# Interface Edits in a Minibinder against Structural Protein P5

Target, structural protein P5: MTTIPRGLRNNNPGNIDRTSDRWQGMAEDQSGDPRFVVFSAPVWGLRALAKVLLSYYRKRGLNTVESIIGRWAPSVENDTGAYAQAVARAMDVAVRDELNIEHPDVLALLVEAIVQHENGQQPYPADLIDQAVRLALE

Starting binder: MTEKERLAEIAIRLYRWVLDRAKPDASEEELEAIARDFAEDITIEGPDLTEEQKRRVVKEAVRLVKEKLAASR

All structures and binding outcomes described here were predicted by computation, and none was measured.

## 1. R16Y

R16Y, in the binder's first helix, brought no change in predicted binding. Binder R16 had sat near the like charge of target R35. Tyrosine removed that pairing but found no steady contact, and binder E45 stopped packing against target K51. The starting design remained the running best.

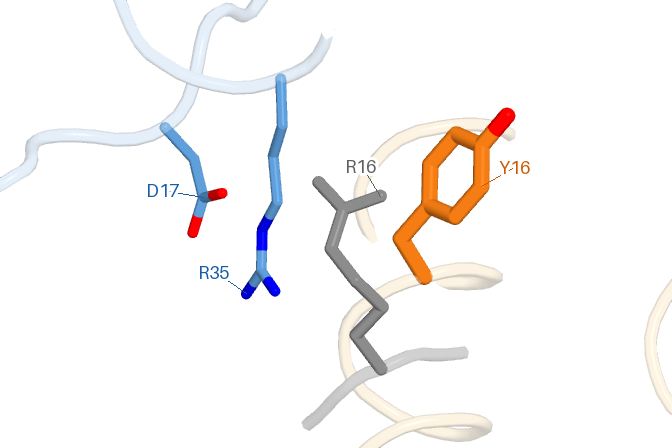
R16Y beside target D17 and R35, with the old side chain gray, the new one orange and target residues blue. In every panel, a dashed line is a polar contact in that particular model; a bond that most other predictions lack is treated as absent in the text.

## 2. G46Y and D48Q

Carrying the loop edits G46Y and D48Q, the binder was predicted to be weaker than the running best. The backbone of binder G46 had hydrogen-bonded to target D21, whereas binder D48 had only grazed target K59. The variant could not be placed reliably on the target. The loop may need glycine's small size or flexibility, although neither edit was tested alone.

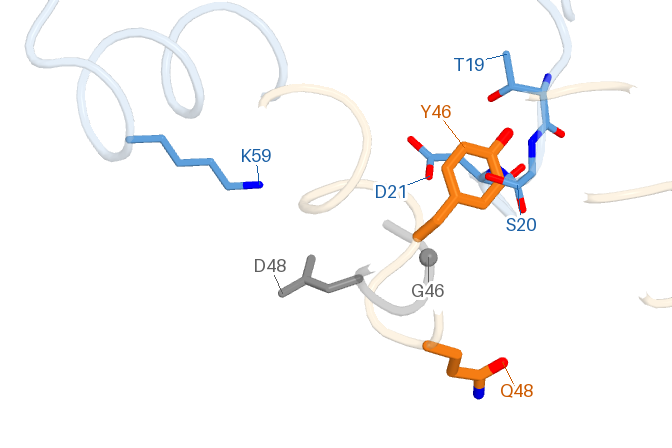
G46Y and D48Q laid onto the earlier pose, with target T19, S20, D21 and K59.

## 3. W17N and E45Y

Under W17N and E45Y, the computed affinity moved downward. In the first helix, binder W17 had rested against target R71 and P74. In the loop, binder E45 had formed a salt bridge with target R47, packed against target W23 and K51, and hydrogen-bonded to the backbone of target Q24. No dependable pose emerged, and losing either the large ring or the negative charge could have been responsible.

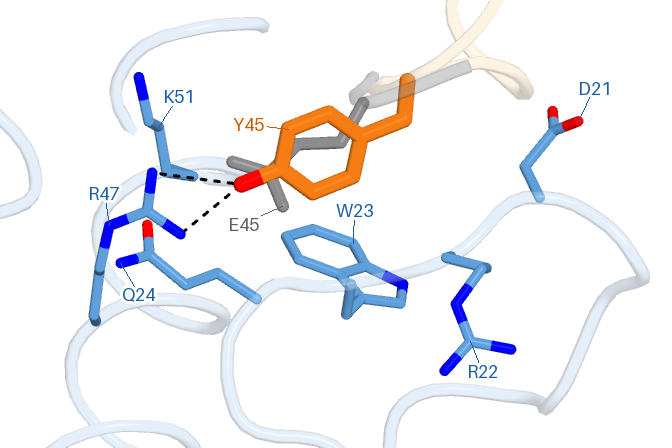
E45Y among target D21, W23, Q24, R47 and K51.

## 4. E40D and I44R

The binder bearing E40D and I44R underperformed the running best in the predictions. Binder E40, in the second helix, had scarcely reached target K59 and R60, but loop residue I44 had nestled against target W23, V52 and S55. A charged arginine probably suited that largely nonpolar patch poorly, though the new pose was too uncertain to show this.

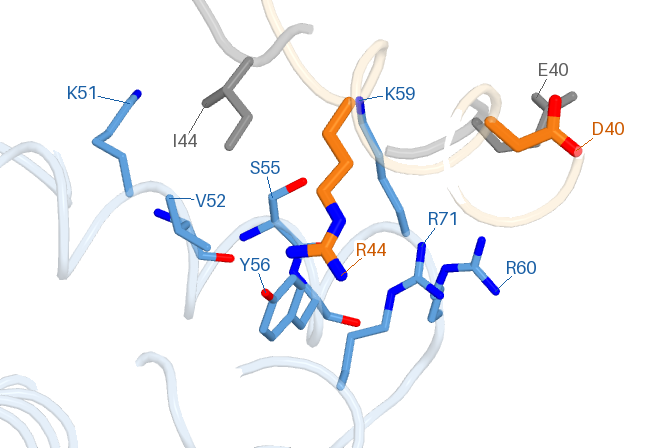
I44R and E40D on the earlier pose, with target V52, S55, K59 and R60.

## 5. D37N and E45L

Swapped into the running best, D37N and E45L impaired modelled binding. Binder D37, in the second helix, had formed salt bridges with target R60 and R71, as binder E45 had with target R47. Both replacements were neutral, which may explain why no convincing complex formed, but their effects could not be separated.

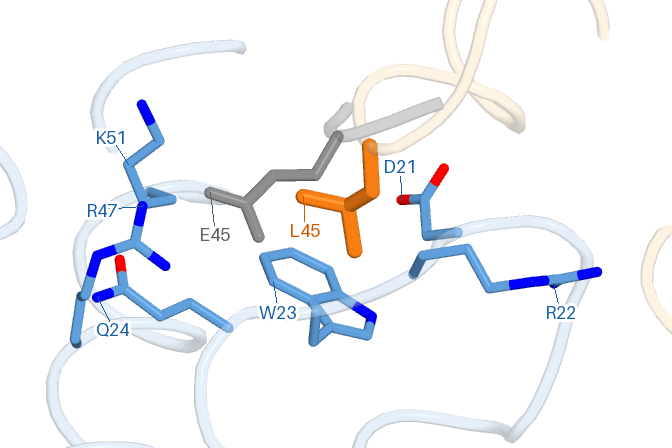
E45L on the earlier pose, with target W23, Q24, R47 and K51.

## 6. E45V and G46Y

E45V with G46Y gave a worse predicted binder. Both original loop residues had hydrogen-bonded through their backbones to target D21, and the variant had no well-defined placement. A branched valine beside a bulky tyrosine may have distorted this stretch, besides removing the charge that paired with target R47.

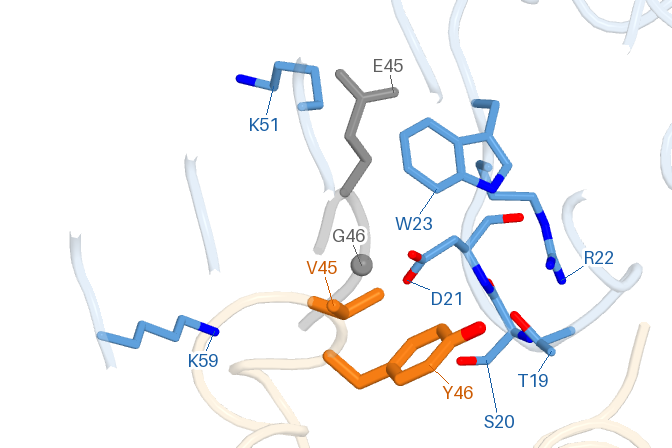
E45V and G46Y overlaid on the earlier pose, with target S20, D21, W23 and K51.

## 7. E45Q

Carrying E45Q alone, the design was expected to bind more weakly than the running best. Glutamine keeps the approximate size of glutamate and can still form hydrogen bonds, but it cannot make a salt bridge with target R47. Even this conservative edit left the pose unresolved, suggesting that the negative charge at binder position 45 mattered.

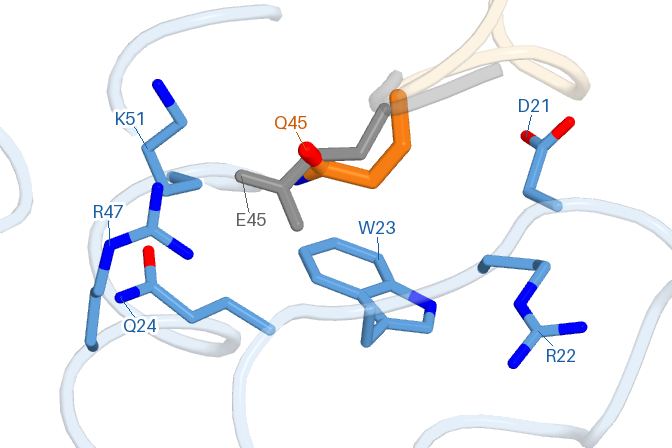
E45Q with target D21, W23, Q24 and R47.

## 8. R13G and E45K

Under R13G and E45K, predicted affinity fell. Binder R13, in the first helix, had lain against target D17 and T19, forming a salt bridge with the former. Glycine removed that side chain, while lysine reversed the charge facing target R47. No reliable pose resulted. Given the result for E45Q, the reversal alone might have sufficed, so the design said little about position 13.

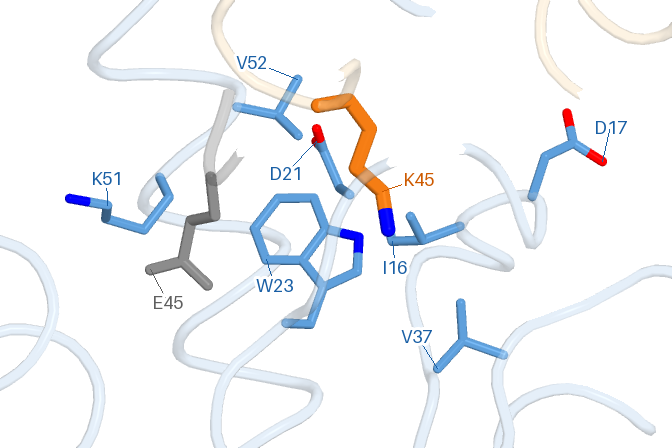
E45K on the earlier pose, with target D21, W23, K51 and V52.

## 9. R16H

The binder bearing R16H was predicted to perform like the running best. Histidine packed against target R35 in place of the like-charge pairing, and binder M1 gained contact with target S20. As with tyrosine, relieving the apparent repulsion seemed to matter little, and the edit was not kept.

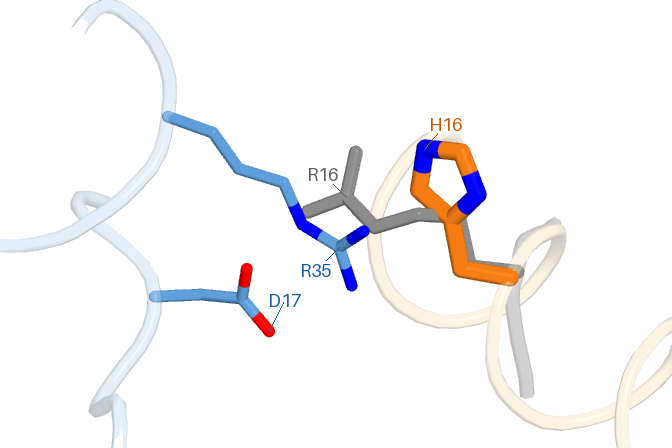
R16H near target D17 and R35.

## 10. D37N and E45P

Introduced into the running best, D37N and E45P weakened computed binding. The binder again lost the acids that had paired with target R47, R60 and R71. Proline also lacks a backbone amide hydrogen, so it may have broken the bond from binder position 45 to target D21. The complex was too uncertain to confirm either explanation.

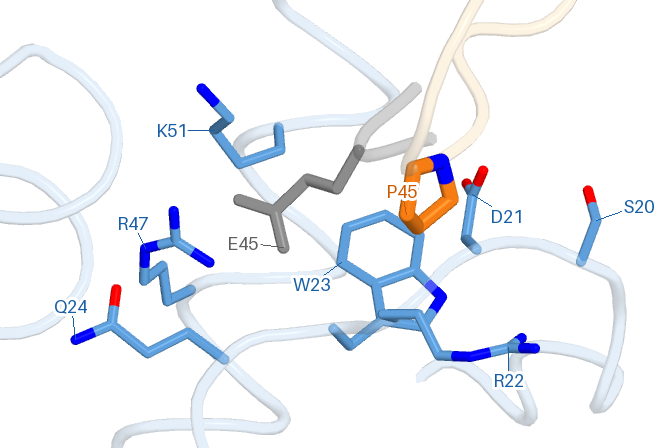
E45P laid onto the earlier pose, with target D21, W23, Q24 and R47.

## 11. R16Q and I44K

R16Q with I44K made a poorer binder in the predictions, with no trustworthy pose. Because other edits at binder position 16 had been tolerated, the likelier cause was lysine, which put a charge where isoleucine had met target W23 and V52.

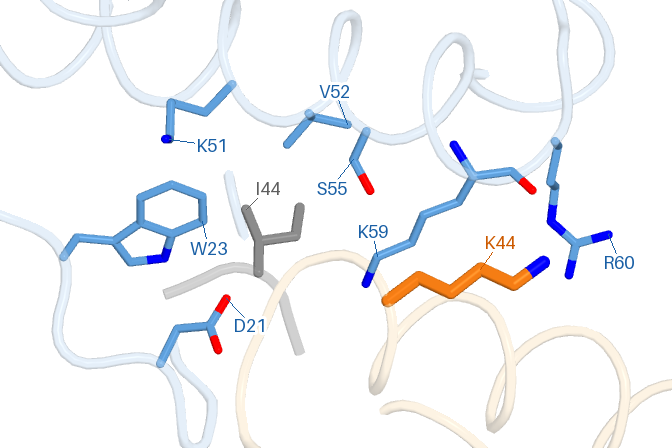
I44K on the earlier pose, with target W23, K51, V52 and S55.

## 12. W17Y

Carrying W17Y, the design was predicted to bind no differently from the running best. The smaller ring only brushed target R71 and P74, where tryptophan had packed, and binder E45 lost its contact with target K51. Close packing at binder position 17 therefore appeared dispensable, although tryptophan was retained.

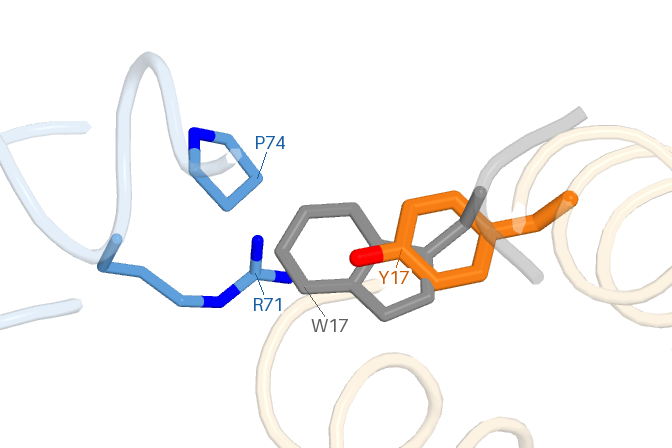
W17Y beside target R71 and P74.

## 13. E40A and I44K

Under E40A and I44K, modelled affinity declined, and the binder's placement became uncertain. Binder E40 had been peripheral, whereas every design with a positive charge at position 44 had fared worse. This pointed to lost hydrophobic packing, perhaps compounded by repulsion from target K51. The starting design was still the running best.

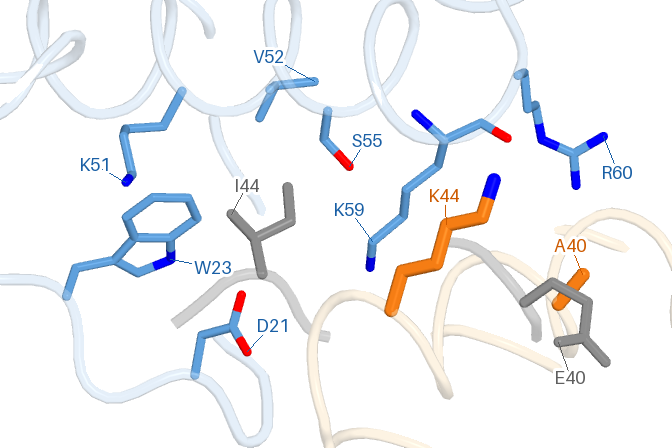
I44K and E40A overlaid on the earlier pose, with target W23, V52, K59 and R60.

## 14. M1Q and R13A

The binder bearing M1Q and R13A outperformed the running best by a wide predicted margin. Binder M1 had only skimmed target R22, and glutamine made no lasting contact. Alanine at position 13 gave up the salt bridge to target D17 and lightly touched target R18 and T19. Elsewhere, binder D20 gained a salt bridge with target R35 and binder D41 met target Y56, while binder W17 and I44 lost their packing against target R71 and V52, respectively.

The local contacts did not explain the gain. Removing the long arginine may have let the first helix settle more favorably, but neither edit was isolated. Both were carried forward.

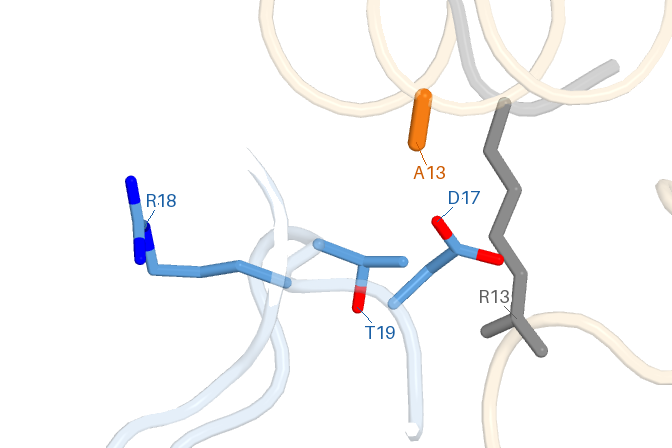
R13A with target D17, R18 and T19.

## 15. D20E and F38Y

Swapped into the new running best, D20E and F38Y did not alter predicted binding. In the first helix, binder E20 preserved the salt bridge with target R35. In the second, binder Y38 hydrogen-bonded to target D17, against which phenylalanine had packed. These exchanges were apparently about even, and neither was kept.

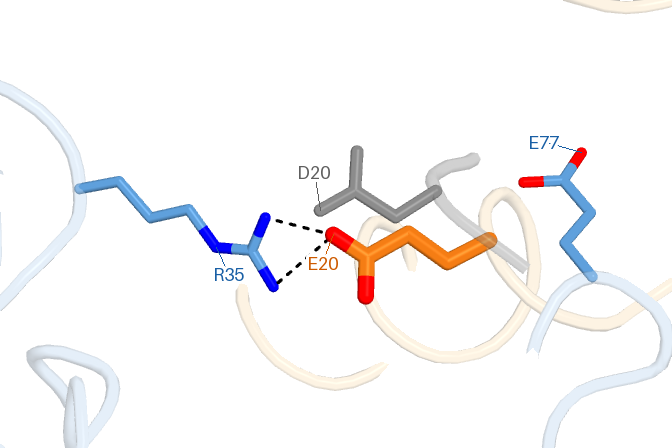
D20E with target R35 and E77.

## 16. I10T and R16Y

I10T with R16Y produced a far better predicted binder. Binder I10, in the first helix, had leaned on target S20. Threonine instead packed against target T19 and hydrogen-bonded to the backbone of target S20, plausibly a better match for this polar loop. Binder Y16 lay against target R35, as arginine had in the running best. Binder Q1 also gained a hydrogen bond to target R22 and binder A13 reached target D17, while binder R6 lost a hydrogen bond to target S20.

The earlier neutral result for R16Y suggested threonine as the main contributor, but that comparison had used a different background. Both edits entered the running best.

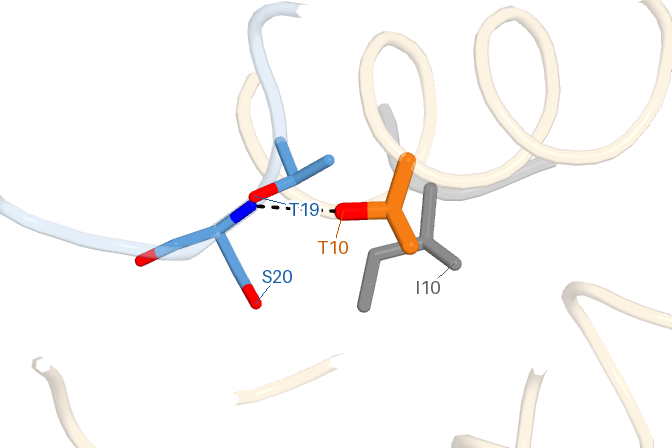
I10T beside target T19 and S20.

## 17. F38G

Carrying F38G, the design was predicted to be a stronger binder than the running best. Binder F38, in the second helix, had by then been resting against target R71, and glycine made no stable contact. Binder W17 regained its packing on that arginine, and target K59 acquired a salt bridge with binder D41 and a hydrogen bond with the backbone of binder E40. Hydrogen bonds from binder Q1, D37 and T43 to target R22, R60 and K59, respectively, were lost. Removing the ring may have allowed neighboring residues to fit better, despite glycine's usual cost to helix stability. The edit was kept.

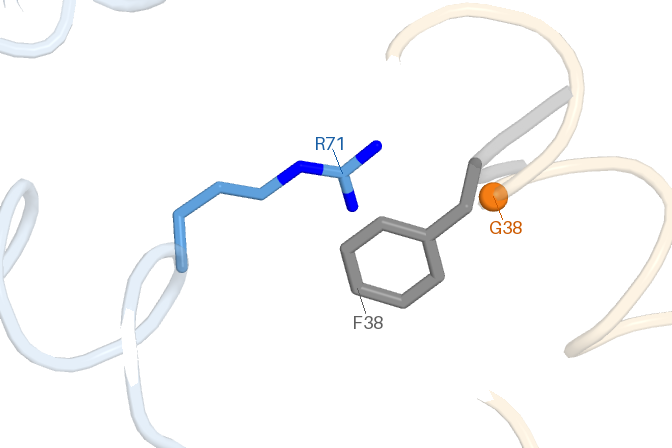
F38G beside target R71.

## The final design and the target's preferences

The best design overall carried M1Q, I10T, R13A, R16Y and F38G. It had a confidently modelled interface and was predicted to bind far better than the starting design.

Final binder: QTEKERLAETAIALYYWVLDRAKPDASEEELEAIARDGAEDITIEGPDLTEEQKRRVVKEAVRLVKEKLAASR

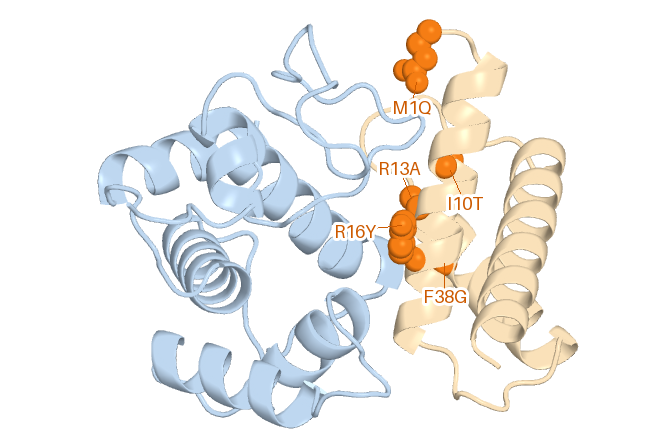
The final complex, with the target pale blue, the binder pale orange and side chains that differ from the start as orange spheres.

The predictions favored a binder loop with hydrophobic I44 against target W23 and V52, acidic E45 paired with target R47, and small G46, with the backbone of this stretch bonded to target D21. In the second helix, binder D37 and D41 supplied acids for the basic patch of target K59, R60 and R71, although their individual contributions were not tested.

Around this core, the favored designs had smaller side chains: polar threonine at binder position 10, alanine at 13 and glycine at 38. Binder position 16 tolerated arginine, histidine or tyrosine, position 17 tryptophan or tyrosine, and position 20 either acid opposite target R35. The predictions argued most directly against removing the negative charge at binder position 45 and, on the evidence of paired edits, against a positive charge at 44 or a bulky residue at 46.